# Reshaping an antibody against a DUF2188 protein

The target is a DUF2188 domain-containing protein from Phenylobacterium, and the sequence used here may cover just one domain of it.

Target sequence: MRTIEIVPAEGGWMVRSDAVENDLFFKSGASAESAAIRLAQGLADAGEHSDVQIYLRDGSLARRFTVPSIKRLEDVMALEMA

The binder is an antibody Fv, a pair of heavy and light variable domains.

Starting design: VH: QVQLQESGPGLVKPSETLSLTCTVSGGSVSSSNYFWGWIRQPPGKGLEWIGSIYNGRTTYYNPSLKSRVTISVDTSKNQFSLKMNSMTAADTAVYYCARSPALTVEDSGRVVMTPFSYWGQGTLVTVSS VL: QSALTQPPSVSGAPGQRVAISCTGSSANIGAGPYVHWYQQLPRTAPKLLIYGNKGRASGVPDRFSGSQSGTSASLVITGLQPEDEADYFCQSLDVSLNAAVFGTGTKVTVL

Predicted starting complex, target first:
């Protein structure tokens, strides 16, 4: 499972993840959230679940949700038996 | 290739606690792609699922055993463990650890167990005075 | 949690067909979860044989087949071989509990 965090930064918001080499800066929380969802969907298409965590400016956790990689049993078992 | 190996005592006294450990190689016990389960088989009898742990933290237990079972993970040793309190002669069995791939159900996003694809060799636990 | 019901034993001569039933309820097989099958040779761990009602695990010959209908499932072995003598278990899921449920087991004897 990959972690994607949206954290406050000076003048905006930062998207952080172990799936990207560099932190991504955004001026608005809406843009940061859209980018985090696009990253999570890209990871899901590649077979990885993502845990998205969104923080408030005071450092508290505002929202947390999972973007799943949805697979059929046949596909899961093909990888398992490979 | 993933391999699982049970370890622990082969003899437990009545009323005492069973403690078993499963050592995993070739995979990670904290992966969100798998459930890690304990299944037992009394001699000459069938298989009984005891419980499973998902993502290193979410546990599911057989309702008939839930009150006396705890499953946990030690990520630093890549192990998961079973504790079962108040052992009786009826708990004498071969105990297996096993791995089940996780499946995310398309409509709900719920994560469920699938078949147990890899099993340990099993360890006999006898409950006797 | 009730086990899935299987016949205690079935038998057949080499080359013949045997069928093993697995009967559950609306709480498990009837609610839509897949049925899986395991082969257990004497003094060994169970080995996955059939997954998802009908998928064969790696290395399982096509003389093993599975099916599911309503609250029941079936494993069929055609062209029975001496090495097929083993115990066979079905397994499903209680959906509401996310709890694995095994069948009572069937001994297959090759005559």
């Amino acid at each position: 499972m990959r972690t994607i965090e949206i954290v406050p930064a000076e003048g905006g918001w930062m998207v952080r993840s172990d799936a990207v080499e560099n932190d991504l800066f955004f001026k608005s929380g809406a843009s940061a959230e859209s980018a985090a969802i696009r990253l999570a969907q890209g990871l899901a298409d590649a077979g990885e679940h993502s845990d998205v965590q969104i923080y408030l400016r005071d450092g508290s956790l505002a929202r947390r949700f999972t973007v799943p990689s949805i697979k059929r049993l046949e596909d899961v078992m093909a990888l398992e038996m490979a | 290739q993933v391999q699982l190996q049970e370890s622990g005592p082969g003899l437990v006294k009545p009323s005492e606690t069973l403690s078993l450990t499963c050592t995993v190689s070739g995979g990670s016990v904290s992966s969100s792609n798998y459930f890690w389960g304990w299944i037992r088989q009394p001699p000459g009898k069938g298989l009984e699922w005891i419980g499973s742990i998902y993502n290193g933290r979410t546990t599911y237990y057989n309702p008939s055993l839930k009150s006396r079972v705890t499953i946990s993970v030690d990520t630093s040793k890549n192990q998961f463990s079973l504790k079962m309190n108040s052992m009786t002669a009826a708990d004498t069995a071969v105990y297996y650890c096993a791995r089940s791939p996780a499946l995310t159900v398309e409509d709900s996003g719920r994560v469920v167990m699938t078949p147990f694809s890899y099993w340990g060799q099993g360890t006999l636990v006898t409950v006797s005075s | 949690q009730s086990a899935l019901t299987q016949p205690p034993s079935v038998s057949g001569a080499p080359g013949q067909r045997v069928a093993i039933s697995c009967t559950g309820s609306s709480a498990n097989i009837g609610a839509g979860p897949y049925v899986h099958w395991y082969q257990q040779l004497p003094r060994t761990a169970p080995k996955l044989l059939i997954y998802g009602n009908k998928g064969r695990a790696s290395g399982v010959p096509d003389r093993f087949s599975g099916s599911q209908s309503g609250t029941s499932a079936s494993l069929v072995i055609t062209g029975l071989q001496p090495e097929d003598e083993a115990d066979y278990f079905c397994q499903s899921l209680d959906v509401s509990l996310n709890a694995a449920v095994f069948g009572t087991g069937t001994k297959v004897t090759v005559l």

The site spans a strand running through R63 to V67, a loop at P68 and a helical stretch from I70 to M81, along with neighbours such as M1, Q41 and H49. Binder residues carry H: or L: for heavy or light chain, and unprefixed residues belong to the target. Numbering is sequential along each chain rather than following an antibody scheme.

Every structure and binding effect here comes from computation, not from experiment. Each variant is compared with its parent, the best design up to that point.

## 1. H:T114K + L:Y51R

H:T114 lies in CDR-H3 and L:Y51 in the light framework. The starting antibody has no reliable placement on the target, so neither has known contacts.

Predicted binding is weaker. The variant also fails to settle into a pose, leaving no contacts to explain the decline.

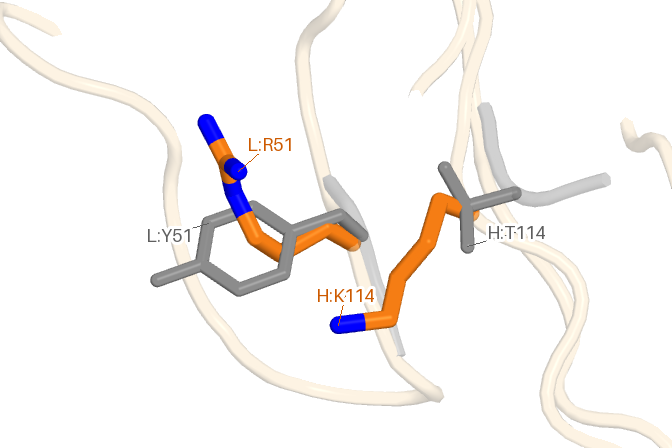
L:Y51R + H:T114K, with the old binder overlaid on the new pose and no target residue near enough to draw; close-ups show old side chains in gray, new ones in orange and target residues in blue. Each close-up shows one of several predicted models, with close polar atoms joined by dashes; some don't hold up in repeat predictions, and the text doesn't count them.

## 2. H:N33V + H:L103R

These replacements make a CDR-H1 position hydrophobic and a CDR-H3 position charged. Neither old residue has an assignable partner.

The pair is predicted to be neutral. The pose stays uncertain, and the starting design remains the parent.

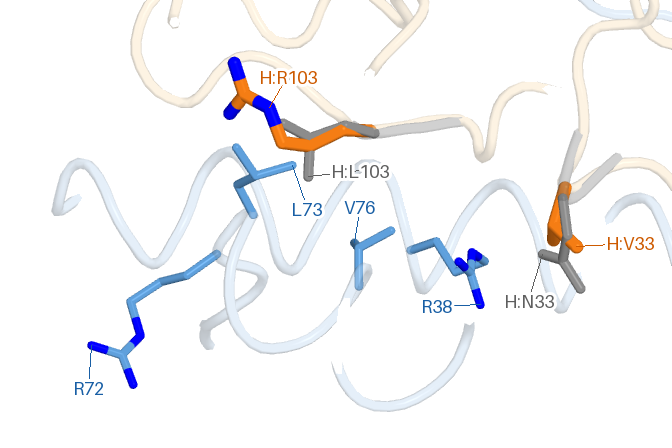
H:L103R + H:N33V near R38, R72, L73 and V76, with the old binder overlaid on the new pose.

## 3. L:G32I + L:Y51F

A CDR-L1 glycine gains a branched side chain, and the framework tyrosine loses its hydroxyl. Again, the old residues have no defined contacts.

The modelled interface improves greatly, and this variant becomes the parent. A credible pose appears, with L:I32 against F65 and L:F51 against E74, M77 and M81. Both replacements add hydrophobic character, which plausibly suits these aromatic and methionine partners, though their contributions cannot be separated.

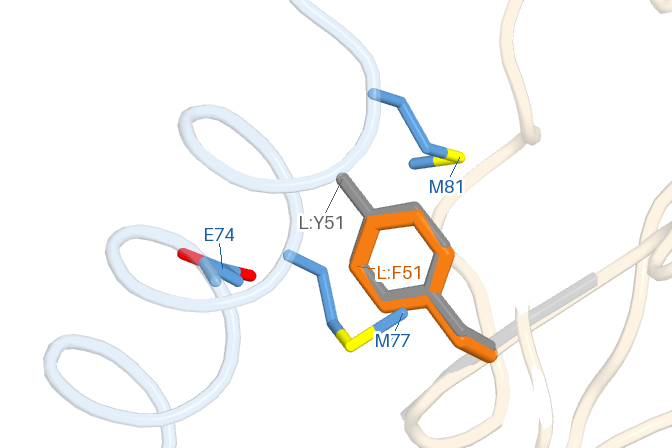
L:Y51F beside E74, M77 and M81, with the old binder overlaid on the new pose.

## 4. H:Y34F + H:P101L

H:Y34 in CDR-H1 only grazes E80, while H:P101 in CDR-H3 rests on V76, M77 and E80.

Predicted binding is essentially unchanged. H:F34 still grazes E80, and H:L101 keeps V76 and E80 but leaves M77. Nearby, H:T114 picks up M77 and H:T104 gains a backbone hydrogen bond to R72, while H:Y118 loses its bond to E80. The gains and losses appear to cancel, and the parent stays.

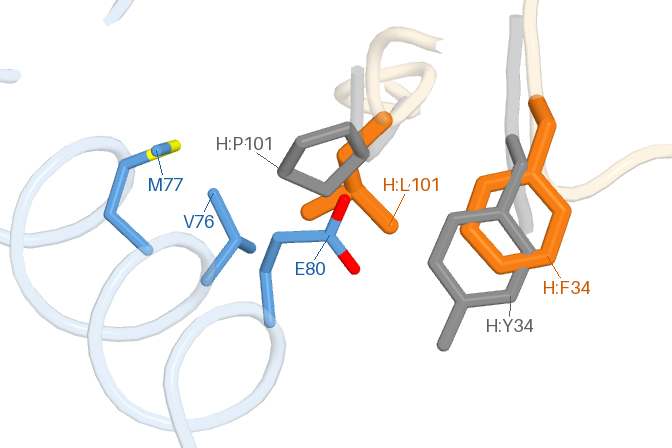
H:P101L + H:Y34F with V76, M77 and E80.

## 5. L:Y34F + L:S58T

L:Y34 in CDR-L1 lies against P68, I70 and L73 and hydrogen-bonds to the backbone of P68 and I70. L:S58 in CDR-L2 brushes M81.

The replacements are predicted to be neutral and are not kept. L:F34 preserves the packing without the hydrogen bonds, while L:T58 bonds to the M81 backbone. Either the hydroxyl matters less than the ring, or the new bond compensates.

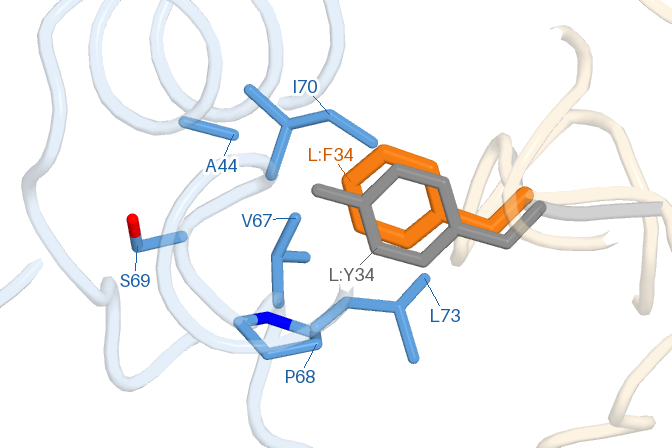
L:Y34F among A44, V67, P68, S69, I70 and L73.

## 6. H:Y118R + L:G30D

H:Y118 in CDR-H3 leans on E80 and hydrogen-bonds to its backbone. L:G30 in CDR-L1 makes marginal contact with I37.

The result is a predicted loss. Despite their opposite charges, H:R118 hardly reaches E80, and L:D30 finds no stable partner. L:A31 also comes off F65. H:Y34 gains a hydrogen bond to E80, but that apparently cannot offset the lost packing.

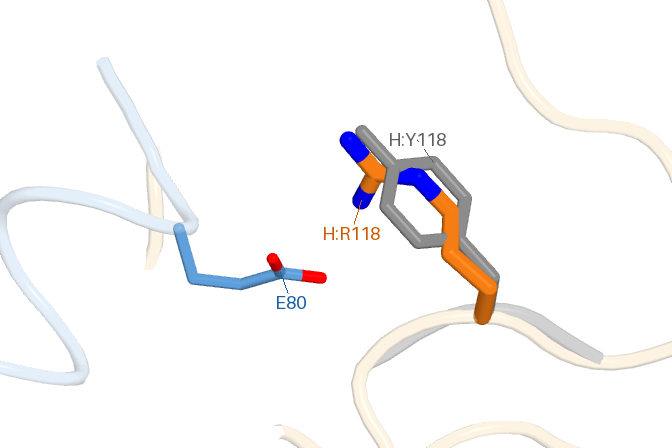
H:Y118R next to E80, with the old binder overlaid on the new pose.

## 7. L:A31M + L:A57Y

Two alanines grow: L:A31 in CDR-L1, which sits on F65, and L:A57 in CDR-L2, which sits on M81.

The modelled interface is about as good as before, so the parent stands. L:Y57 spreads across M77, E80 and M81, but L:M31 gives up F65 and merely skims E33, I37 and R63. Extra bulk seems to redistribute contacts without a net benefit.

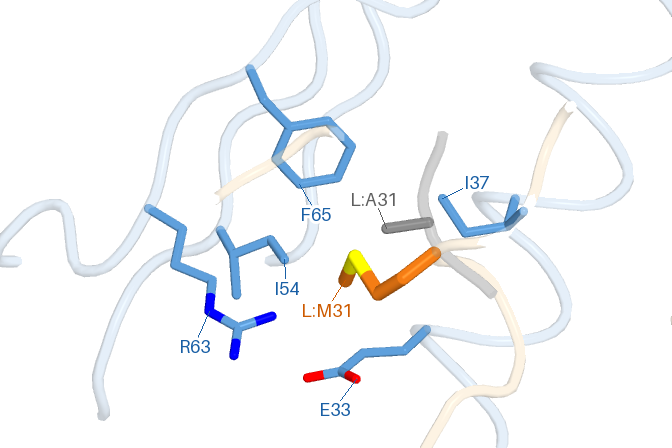
L:A31M with E33, I37, I54, R63 and F65.

## 8. H:R110L + H:V112F

Both positions are in CDR-H3. H:R110 presses against R64, putting two positive charges close together, and H:V112 touches T66.

Predicted binding is stronger, and both replacements are carried forward. H:L110 now rests on T66, while H:F112 covers T66 and P68. The backbone of L:S26 also gains a hydrogen bond to R63, although contacts with M1 are lost. Relief of charge repulsion and broader hydrophobic packing are both plausible causes.

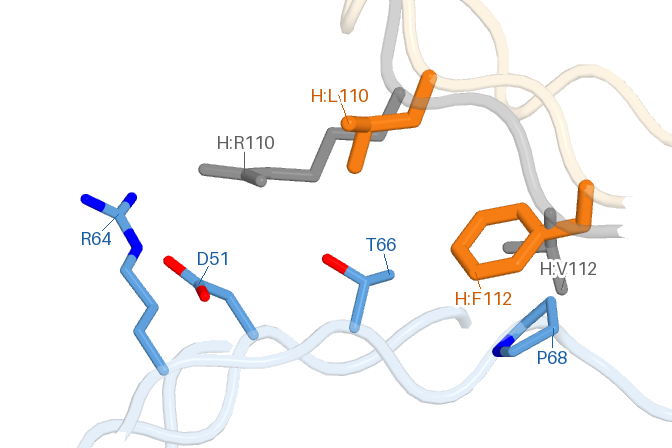
H:R110L + H:V112F near D51, R64, T66 and P68.

## 9. L:A31L + L:F51Y

In the new parent, L:A31 contacts F65, and L:F51 lies against E74 and M77.

The modelled interface deteriorates sharply. L:L31 has no lasting contact, and L:Y51 keeps M77 but loses E74. L:I29 moves onto E33, R63 and F65, and the bond from L:S26 to R63 disappears. This suggests that CDR-L1 rearranges unfavourably, though the restored hydroxyl could also contribute.

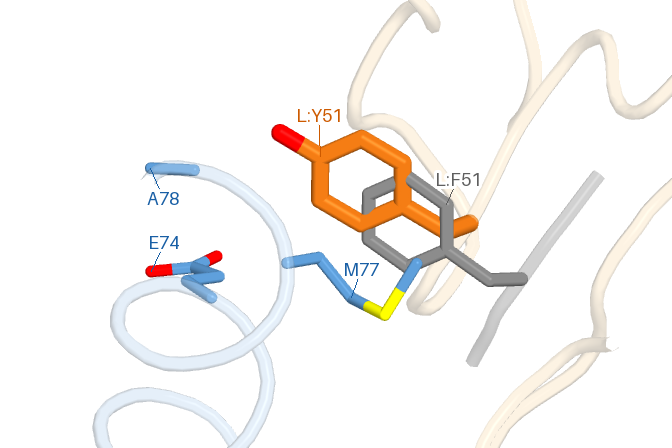
L:F51Y beside E74, M77 and A78.

## 10. L:G30S + L:G52R

Two glycines acquire side chains. L:G30 is at the edge of I37, and L:G52 in CDR-L2 lightly touches I70 and L73.

A large predicted loss follows. The new contacts look attractive: L:S30 hydrogen-bonds to R63 and meets F65, while L:R52 forms a salt bridge with D45 and packs against I70 and L73. However, L:S26, L:A31 and L:S58 lose their respective holds on R63, F65 and M81. Making room for the side chains may disturb the light chain's fit.

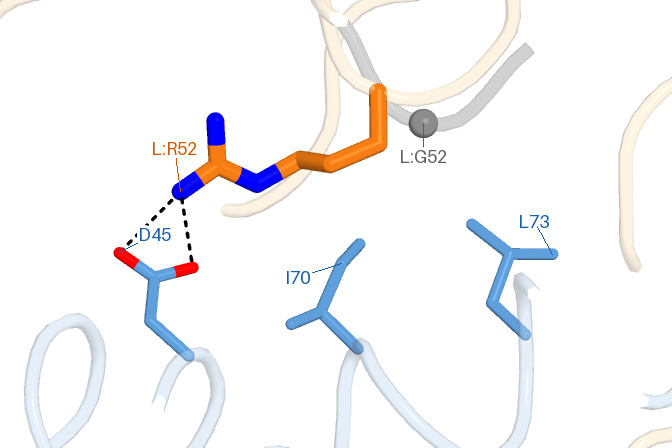
L:G52R with D45, I70 and L73.

## 11. H:T104I + L:I32L

H:T104 in CDR-H3 hydrogen-bonds to R72 through both backbone and side chain. L:I32, in this parent, only skims F65, T66 and P68.

The pair is predicted to be strongly deleterious. H:I104 loses the hydrogen bonds and scarcely meets R72, while L:L32 settles against V67. The lost bonds are one candidate cause. Another is that leucine's different branching changes how CDR-L1 sits.

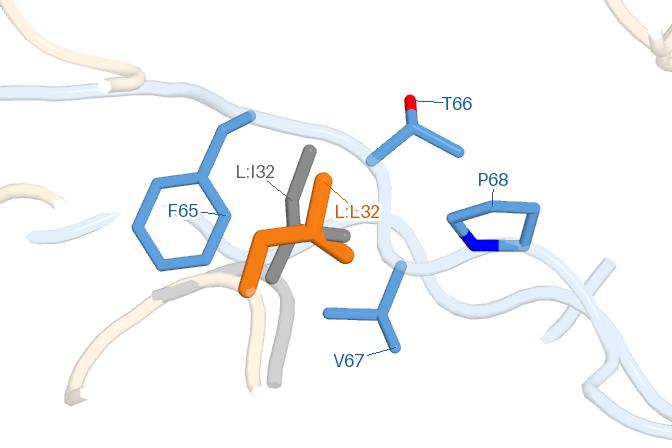
L:I32L near F65, T66, V67 and P68.

## 12. H:T114Y + L:Y34I

H:T114 contacts L73. L:Y34 covers P68, I70 and L73, with its hydrogen bonds to the target backbone.

Predicted binding is much weaker. L:I34 keeps the packing partners without the bonds, and H:Y114 reaches both L73 and V76. Meanwhile H:L103 loses P68, R72 and L73. Since L:Y34F gave up the same bonds in a neutral variant, loss of the ring or crowding by the new tyrosine seems the likelier cause.

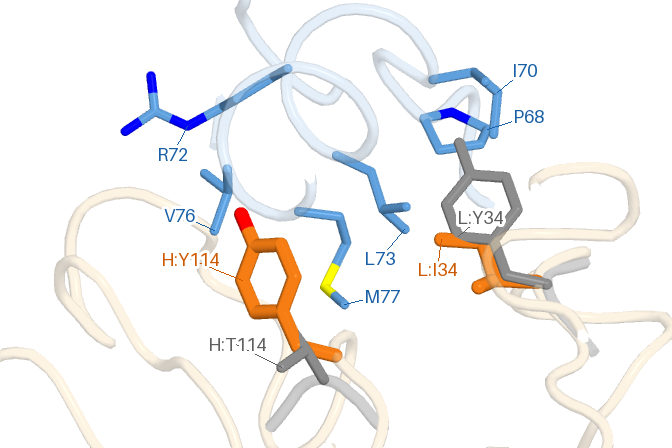
L:Y34I + H:T114Y around P68, I70, R72, L73, V76 and M77, with the old binder overlaid on the new pose.

## 13. H:R99H + H:S117T

Both CDR-H3 residues engage E80, H:R99 through a salt bridge and H:S117 through a hydrogen bond and packing.

There is no clear predicted gain or loss, and the parent is retained. H:H99 and H:T117 still lie against E80, with the threonine also reaching M77, but both polar interactions are gone. Covering E80 may matter more than pairing with its charge.

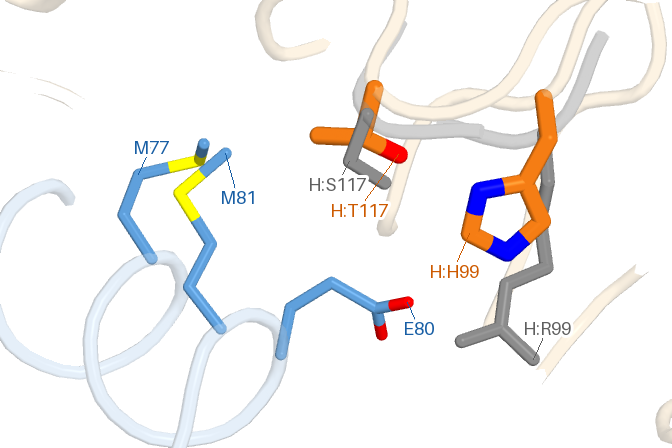
H:S117T + H:R99H with M77, E80 and M81.

## 14. L:P33D + L:S96K

L:P33 in CDR-L1 rests on Q41, and L:S96 in CDR-L3 is just within reach of R63.

The modelled interface deteriorates markedly. L:D33 holds no steady contact, and L:K96 meets F65 but brings its positive charge close to R63. L:S26, L:A31 and L:S58 all lose their contacts. Repulsion and the removal of a loop-stiffening proline could each be responsible.

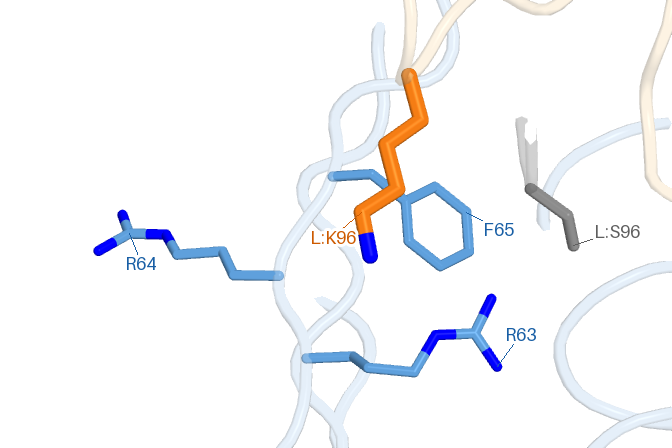
L:S96K near R63, R64 and F65, with the old binder overlaid on the new pose.

## 15. H:Y118R + L:G30D

The pair from variant 6 returns, now on the parent carrying H:L110 and H:F112. As before, H:Y118 packs and hydrogen-bonds at E80, and L:G30 grazes I37.

This time the predicted loss is large. Arginine again makes only faint contact with E80, aspartate has no partner, and the bond between L:S26 and R63 breaks. The pair seems to fit poorly in either background.

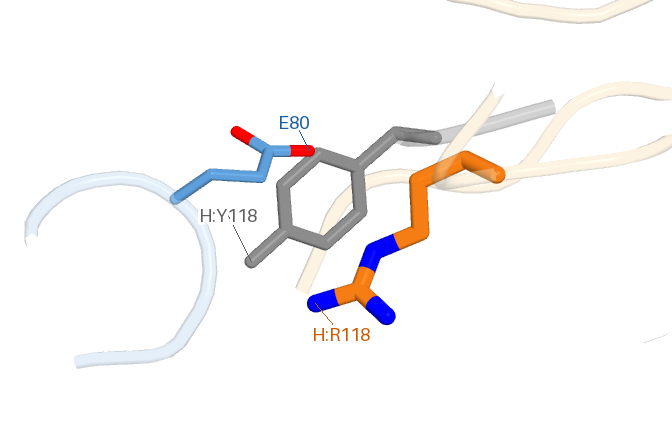
H:Y118R beside E80.

## 16. H:T104Y + L:F51Y

H:T104 supplies hydrogen bonds to R72, and L:F51 contacts E74 and M77.

The combination is predicted to be neutral and is not adopted. H:Y104 hardly touches R72, but H:E106 forms a salt bridge with it, perhaps compensating. L:Y51 keeps M77 and loses E74. Both changes in contact can evidently be tolerated here, which shifts suspicion toward L:A31L in variant 9 and L:I32L in variant 11 without proving either.

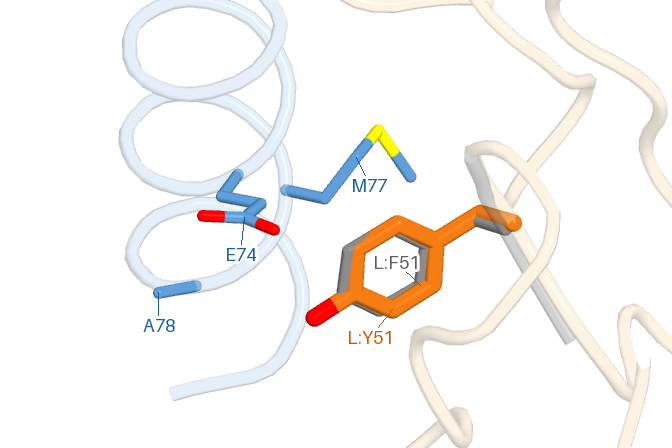
L:F51Y with E74, M77 and A78.

## 17. H:V105H + L:G30M

H:V105 in CDR-H3 sits against H49, while L:G30 has only its glancing contact with I37.

Predicted binding is far weaker. H:H105 touches M1 and H49, and L:M30 reaches R63, but H:L110 leaves T66, L:P33 leaves Q41 and L:S26 loses its bond to R63. The larger side chains probably displace their neighbours.

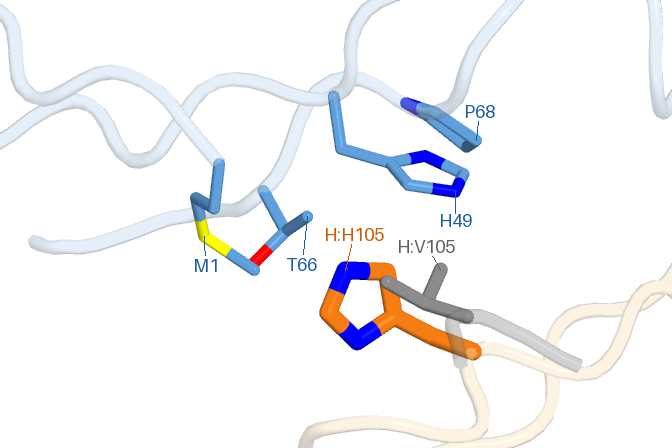
H:V105H among M1, H49, T66 and P68.

## 18. H:S108Y + H:Y118F

H:S108 in CDR-H3 brushes M1. H:Y118 packs against E80 and bonds to its backbone.

The modelled interface holds about steady, and the parent stays. H:Y108 lies on M1 and hydrogen-bonds to its backbone, while H:F118 keeps the packing on E80 without the bond. The ring may be the useful part of H:Y118, although the new M1 contact could mask a cost.

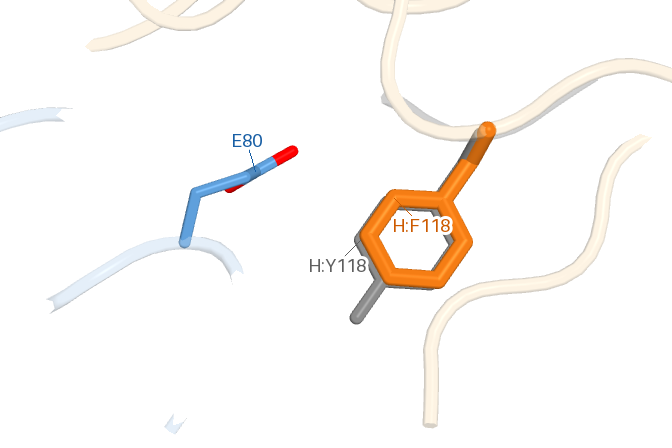
H:Y118F next to E80.

## The best design

Variant 8 is the best overall, carrying L:G32I + L:Y51F + H:R110L + H:V112F. Its predicted binding is far stronger than that of the starting antibody, and its interface is modelled with confidence.

Final design: VH: QVQLQESGPGLVKPSETLSLTCTVSGGSVSSSNYFWGWIRQPPGKGLEWIGSIYNGRTTYYNPSLKSRVTISVDTSKNQFSLKMNSMTAADTAVYYCARSPALTVEDSGLVFMTPFSYWGQGTLVTVSS VL: QSALTQPPSVSGAPGQRVAISCTGSSANIGAIPYVHWYQQLPRTAPKLLIFGNKGRASGVPDRFSGSQSGTSASLVITGLQPEDEADYFCQSLDVSLNAAVFGTGTKVTVL

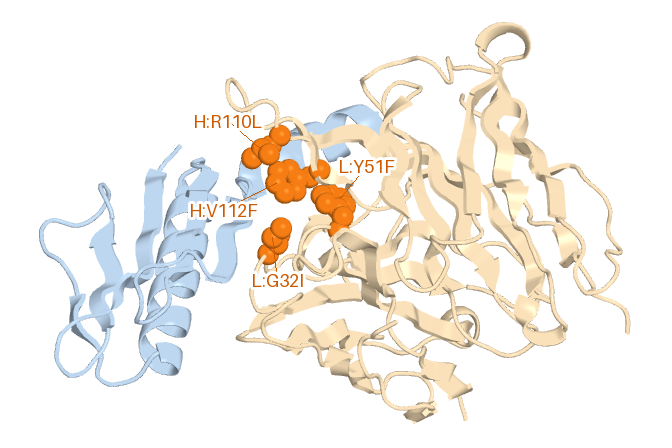
The whole final complex, with the target in pale blue, the binder in pale orange and side chains that differ from the start as orange spheres.

## What this target wants from a binder

The predictions favor broad, mostly hydrophobic coverage of the helix and strand. On the helix, H:P101, H:L103, H:T114 and H:P115 cover L73, V76 and M77 between them, while L:F51, L:L48 and L:A57 take M77 and M81. On the strand and adjoining loop, they favor nonpolar H:L110 and H:F112 over T66 and P68, with L:A31 and L:V95 on F65.

Aromatic rings look suitable at L:34, L:51 and H:118, where tyrosine and phenylalanine each appear in variants that match their parent. Polar contacts from H:T104 to R72 and from H:R99 and H:S117 to E80 seem more negotiable.

CDR-L1 looks the least forgiving. The predictions favor keeping L:G30, a small L:A31, L:I32 and L:P33, along with the backbone bond from L:S26 to R63. Every variant that replaces L:G30 fares worse, though always with a second replacement present.

Finally, the models argue against positive charges beside R63 or R64, and against added bulk that gains a contact by dislodging established ones.